Designing a minibinder against a Roadblock/LAMTOR2 domain protein

The binder covered a mostly helical face of a Roadblock/LAMTOR2 domain-containing protein from Candidatus Marsarchaeota group 2. Small nonpolar side chains lay in the middle of this surface, charged ones flanked them, and a loop presented an arginine and a tyrosine alongside.

Target sequence: MSDLLKDIRGSLKSVLDQHLKAVILIDRYGTQLASVSSINLQRETLSKVSAVLYGSAERLGETLSRGSPRCIIIEYNDMVLCIVKTMSGKYVVVGVSDGYTQDIRSKLEGLSVKL

Starting binder, 73 residues: NRTVESIMNFISQVKDEAEARFYFEERVLNMIYFGDLEKARELAEKFRKKSKSKEAKEAYRKMMKKIEKKEAQ

Predicted starting complex, target first:
């Protein structure tokens, strides 16, 4: 059990790079299960608001008859937020980068298939 | 066990009352969607205890109707 928790945090850390600055694993209500970050973030607020966004996107997908969102991407000035659901459907991975690229989404999706 | 308390603590820190009501309602709707009706009810009761305005009472009643409708299914 503790080795799995250490492996999860290690997996999160391994995807950080010069662009992907933070990765947070949350449940669907915004409780942090694991997080790694190379920048200073208000993690509580980010986790809670990201969970609201994700749940709302799920409800929107049902309204549109399109199922779960594949990802949510929000581009800010000098920051990109990317949110993906894990394979189990129980968790959400939140990534923070300094720019949007396909590699960032692919890294988060790679984590998501393990969870 | 502490999920609802954590959510309510976050909502209580939101200075704008309309924004706080927005987070409350979205959280309940998401809990209903995920089938966590006990959590939805607990959050609604805590929000009612902390927020006394007419608008907060209306938001509480609106959410309780949705919870009760889902519980009856």
């Amino acid at each position: 059990m503790s080795d799995l928790l250490k492996d999860i945090r290690g997996s999160l850390k391994s995807v950080l790079d010069q662009h992907l600055k933070a990765v947070i694993l949350i449940d669907r209500y915004g409780t942090q299960l694991a997080s790694v970050s190379s920048i200073n973030l208000q993690r509580e607020t980010l986790s809670k608001v990201s969970a609201v966004l994700y749940g709302s996107a799920e409800r929107l997908g049902e309204t549109l008859s399109r199922g779960s969102p594949r990802c949510i991407i929000i581009e800010y000035n000098d920051m990109v937020l990317c949110i993906v659901k894990t394979m189990s459907g129980k968790y959400v991975v939140v990534g923070v980068s300094d720019g949007y690229t396909q590699d960032i989404r692919s890294k988060l999706e790679g984590l998501s298939v393990k969870l | 066990n502490r999920t609802v308390e954590s959510i309510m603590n976050f909502i209580s820190q939101v200075k704008d009352e309309a924004e706080a009501r927005f987070y409350f309602e979205e959280r309940v709707l998401n809990m209903i969607y995920f089938g966590d009706l006990e959590k939805a009810r607990e959050l609604a009761e805590k929000f009612r205890k902390k927020s006394k305005s007419k608008e907060a009472k209306e938001a509480y009643r609106k959410m309780m109707k949705k919870i009760e409708k889902k519980e009856a299914q």

All structures and outcomes here came from computation, and none from experiment. Each trial was compared with the reference, meaning the best design up to that point. Substitutions always refer to the binder.

The first trial, E26L, replaced a glutamate in the second helix that packed on the target's Val52, hydrogen-bonded to Ser56 and formed a salt bridge with Arg59. It was predicted to diminish binding sharply, and no reliable complex emerged. Leucine can make neither polar interaction, which probably explained the loss.

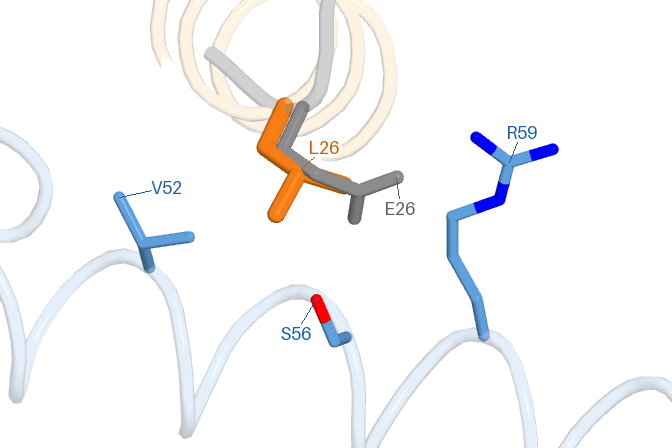
E26L beside target Val52, Ser56 and Arg59, with the old side chain gray, the new one orange and target residues blue. These views use one predicted model apiece and draw its polar contacts as dashes; some don't hold up in repeat predictions, and the text doesn't count them.

Y23E changed a tyrosine on the same helix that rested against the target's Val49. It came out far behind in the prediction, with its placement uncertain. A carboxylate was presumably a poor cover for a nonpolar patch.

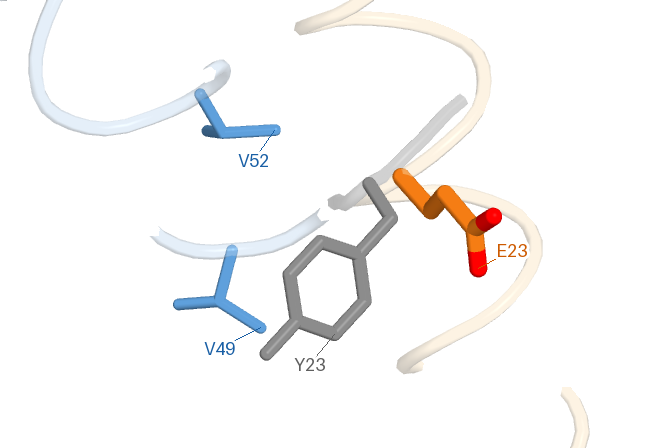
Y23E overlaid on the earlier pose, near target Val49 and Val52.

F10M/K39Q altered Phe10, which packed from the first helix onto the target's Thr45 and Lys48, and Lys39, which grazed target Tyr29 from the third. Predicted binding fell steeply, and the model found no convincing arrangement. Losing the rigid ring may have mattered, though the two effects could not be separated.

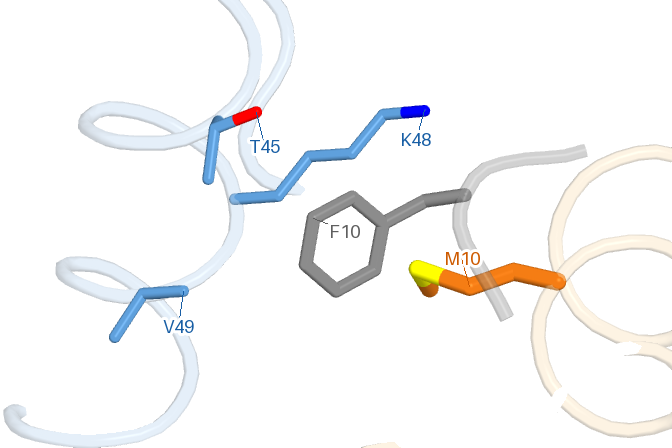
F10M with target Thr45, Lys48 and Val49.

F34Y added a hydroxyl to a second-helix ring lying against the target's loop residues Arg28 and Tyr29. It was predicted to boost binding greatly and became the reference. Tyr34 kept both contacts, while the binder's Ile7, Arg27 and Lys39 now also packed on target Tyr29. The hydroxyl made no evident hydrogen bond, so the gain may have come from a snugger fit around the loop.

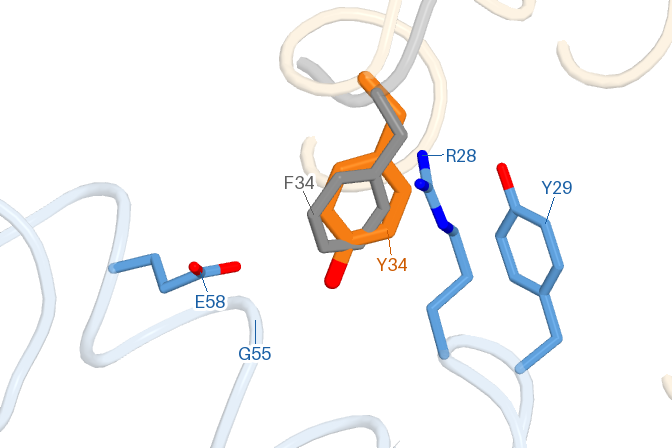
F34Y with target Arg28, Tyr29, Gly55 and Glu58.

E26Q/R27K neutralized the partner of target Arg59 and replaced Arg27, which packed on the target's Tyr29 and Val52 and hydrogen-bonded to the Tyr29 backbone. The pair came out far behind in the prediction and could not be docked with confidence. Either substitution might have disturbed the center of the interface.

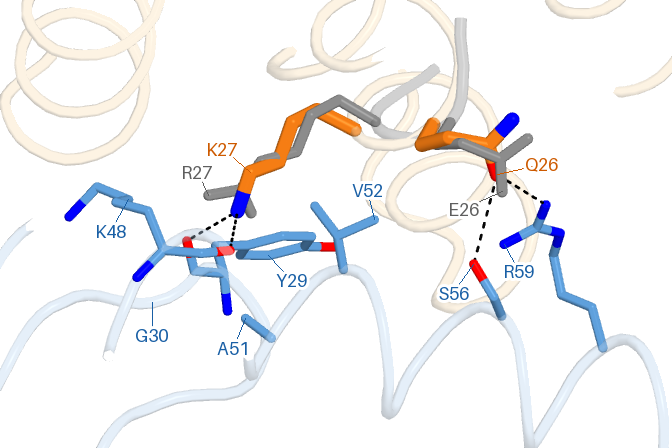
E26Q/R27K with target Tyr29, Lys48, Val52, Ser56 and Arg59.

Y23M changed the tyrosine that by now covered both Val49 and Val52 of the target. It was predicted to diminish binding strongly. Methionine retained only Val52. Together with the glutamate result, this suggested that the position needed a broad ring to span both valines.

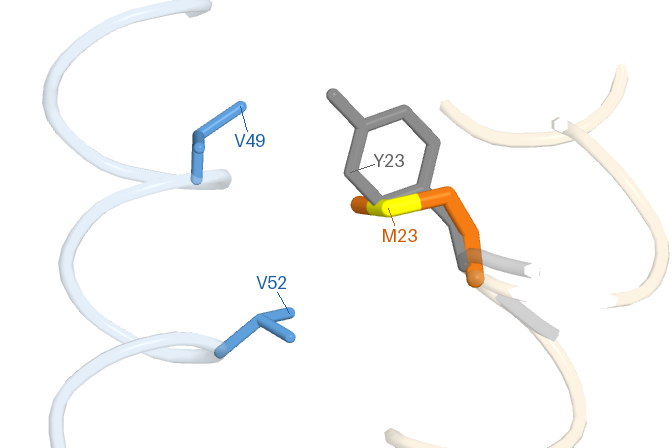
Y23M against target Val49 and Val52.

S6T/F10T put threonines in place of Ser6, which hydrogen-bonded to target Lys48, and Phe10, which touched the target's Thr45, Lys48 and Val49. The prediction placed it far behind, without a dependable pose. Threonine was probably too short to replace the ring, and its branched side chain also favors helices only weakly.

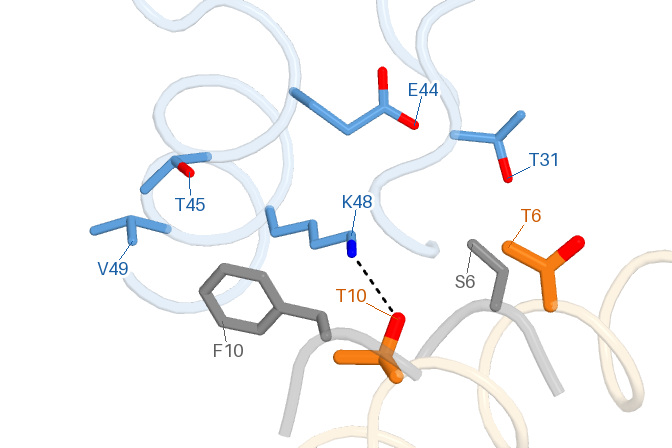
S6T/F10T near target Glu44, Thr45, Lys48 and Val49.

Y33D/Y34F replaced the ring lying across the target's Glu58, Arg59 and Glu62, and removed the hydroxyl from Tyr34 at the target loop. Binding was predicted to diminish greatly, and no trustworthy complex formed. Besides undoing the earlier gain, this would have put a negative charge near two glutamates.

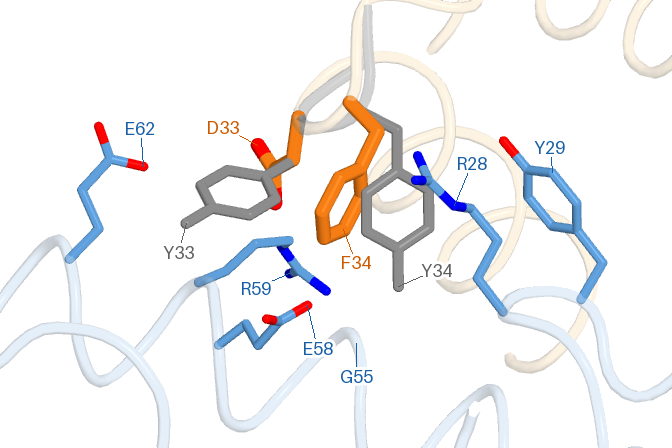
Y33D/Y34F overlaid on the earlier pose, with target Arg28, Tyr29, Glu58, Arg59 and Glu62.

E26Q alone swapped acid for amide at the residue contacting target Val52, Ser56 and Arg59. It came out far behind in the prediction. Glutamine still touched Val52 and hydrogen-bonded to Arg59, but the salt bridge and the Ser56 bond were gone. Elsewhere, binder Tyr23 left target Val49, while binder Asp36 gained packing on target Tyr29. Since glutamine nearly matches glutamate in shape, the charge seemed to be what counted.

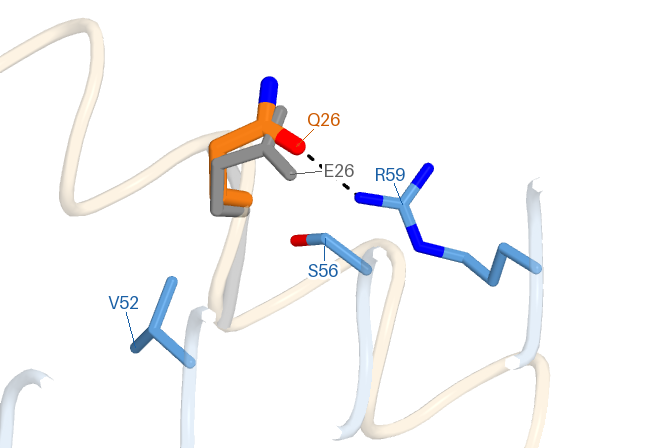
E26Q with target Val52, Ser56 and Arg59.

F10M/Y34F changed the rings over the target's Thr45, Lys48 and Val49 and against its Arg28 and Tyr29. A large drop in binding was predicted, and the binding mode was unresolved. Reverting position 34 could have been enough, so this said little about methionine itself.

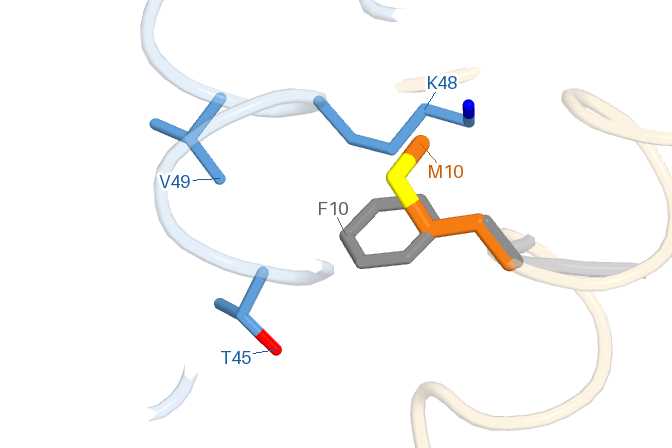
F10M overlaid on the earlier pose, with target Thr45, Lys48 and Val49.

S6L/K39A replaced the serine bonded to target Lys48 and the lysine packed on target Tyr29. This variant finished far behind in the prediction and had no credible pose. Leucine cannot make the serine's hydrogen bond and alanine has little reach, so either could have contributed.

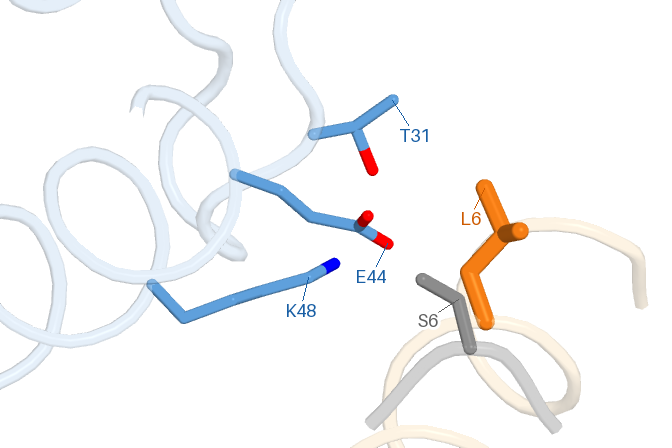
S6L near target Thr31, Glu44 and Lys48.

E26R/Y33I reversed the charge paired with target Arg59 and replaced the ring over the target's Glu58, Arg59 and Glu62. It was predicted to diminish binding severely, leaving no well-defined complex. Repulsion between the two arginines was a likely cause, perhaps compounded by the lost aromatic surface.

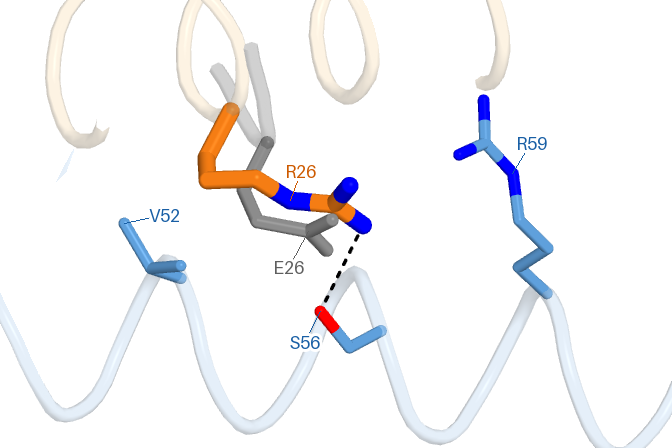
E26R facing target Val52, Ser56 and Arg59.

E17D/E26Q shortened Glu17, which had no lasting target contact, and neutralized the glutamate bridged to target Arg59. It came out far behind in the prediction. Asp17 made no steady contact either, and Gln26 again offered Arg59 only a hydrogen bond. The binder's Ile7 and Arg27 lost their packing on target Tyr29, as did Tyr23 on target Val49. E26Q probably accounted for the drop, as it had caused one alone.

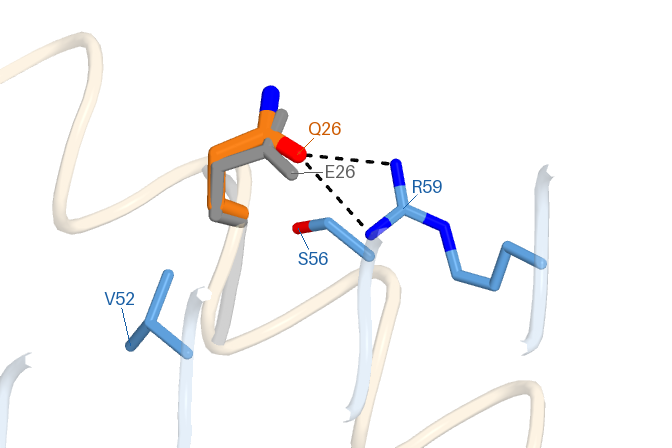
E26Q beside target Val52, Ser56 and Arg59.

Y33F/K39L removed the hydroxyl from the ring on target Glu58, Arg59 and Glu62, and replaced the lysine against target Tyr29. The pair was predicted to boost binding and was carried forward. Phe33 kept all three contacts, Leu39 only brushed target Tyr29, and binder Tyr34 gained a hydrogen bond to target Glu58. Position 33 apparently needed no hydroxyl, since a ring can lie on the carbon stems of charged side chains. Neither substitution could be credited alone.

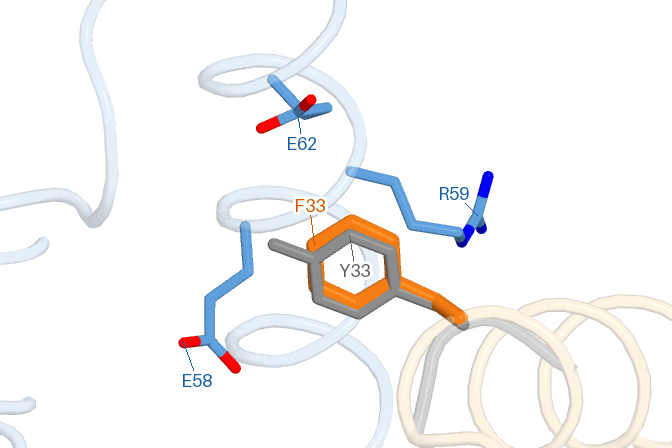
Y33F over target Glu58, Arg59 and Glu62.

L29Y/Y34F enlarged the binder's Leu29, which packed on target Arg59, and changed Tyr34, which touched the target loop and bonded to Glu58. The prediction put it far behind, with no secure placement. The missing hydroxyl was again a suspect, although the larger ring might also have crowded Arg59.

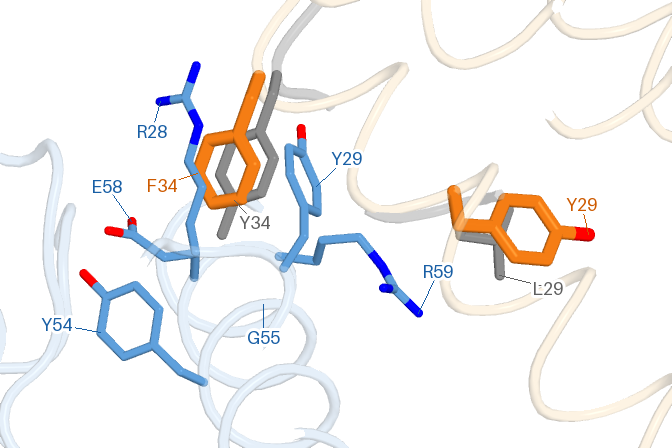
L29Y/Y34F with target Arg28, Tyr29, Glu58 and Arg59.

T3L replaced a first-helix threonine that touched target Tyr29. It was predicted to diminish binding. Leucine kept that contact, but binder Ile7 lost its own. Binder Arg27 also gave up a hydrogen bond to the backbone of target Lys48 and sat near that residue's positive charge. The extra bulk may have nudged its neighbors out of place.

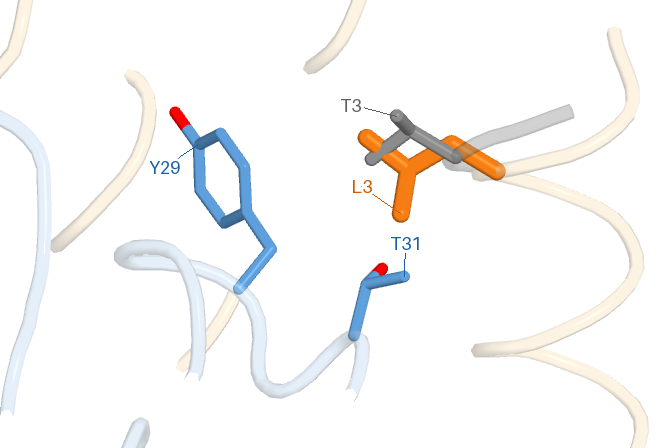
T3L near target Tyr29 and Thr31.

I7V/S12A trimmed Ile7, which packed on target Tyr29, and Ser12, which had no steady contact. It came out about level in the prediction and was not kept. Val7 only skimmed the target's Tyr29 and Lys48, and Ala12 stayed clear, suggesting that close packing at position 7 was dispensable.

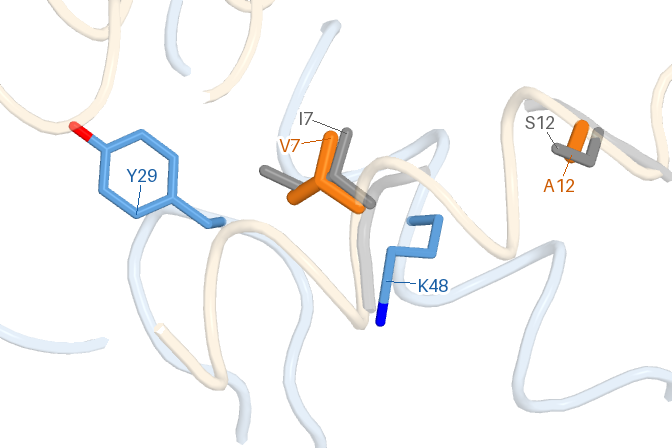
I7V/S12A, with target Tyr29 and Lys48.

E5D/R27Y changed Glu5, which made no regular contact, and Arg27, which packed on target Tyr29 and Val52 and hydrogen-bonded to the backbones of Tyr29 and Lys48. It was predicted to boost binding greatly and became the reference. Tyr27 preserved all those interactions, and Asp5 remained off the interface. Binder Phe10 regained target Val49, although Ile7 left target Tyr29, and hydrogen bonds from Asn30 to the target's Val52 backbone and from Tyr34 to its Glu58 disappeared. A neutral ring plausibly suited the neighborhood of Lys48 better than a cation, but R27Y was never tested alone.

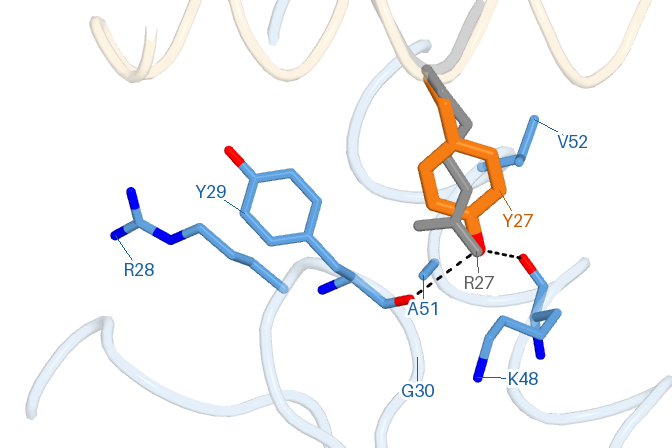
R27Y among target Tyr29, Lys48, Ala51 and Val52.

That design, carrying E5D/R27Y/Y33F/F34Y/K39L, was the best overall. It came out far ahead of the start in the prediction, with a confidently modelled interface.

Final binder: NRTVDSIMNFISQVKDEAEARFYFEEYVLNMIFYGDLELARELAEKFRKKSKSKEAKEAYRKMMKKIEKKEAQ

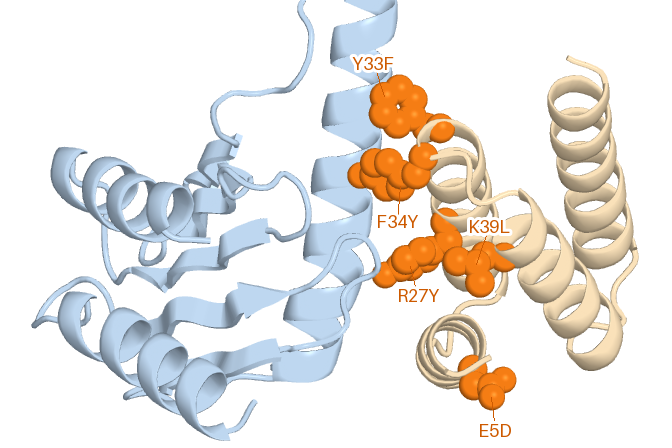
The final complex, with the target pale blue, the binder pale orange and side chains changed from the start as orange spheres.

The predictions favored a second helix with glutamate at binder position 26 to pair with target Arg59, tyrosine at 23 over the target's valines, and tyrosine at 34 against its Arg28 and Tyr29. With less certainty, because the substitutions came in pairs, they favored tyrosine at 27 between target Tyr29 and Val52, a ring at 33 across the target's Glu58, Arg59 and Glu62, and Phe10 and Ser6 kept beside target Lys48. The best design also retained Asn30 and Asp36, hydrogen-bonded to target Arg59 and Tyr29 respectively, though neither was varied. The changes to avoid, going by these predictions, were neutralizing or reversing the charge at 26, exchanging interface rings for smaller or flexible side chains, removing the hydroxyl at 34, and putting a bulky leucine at 3.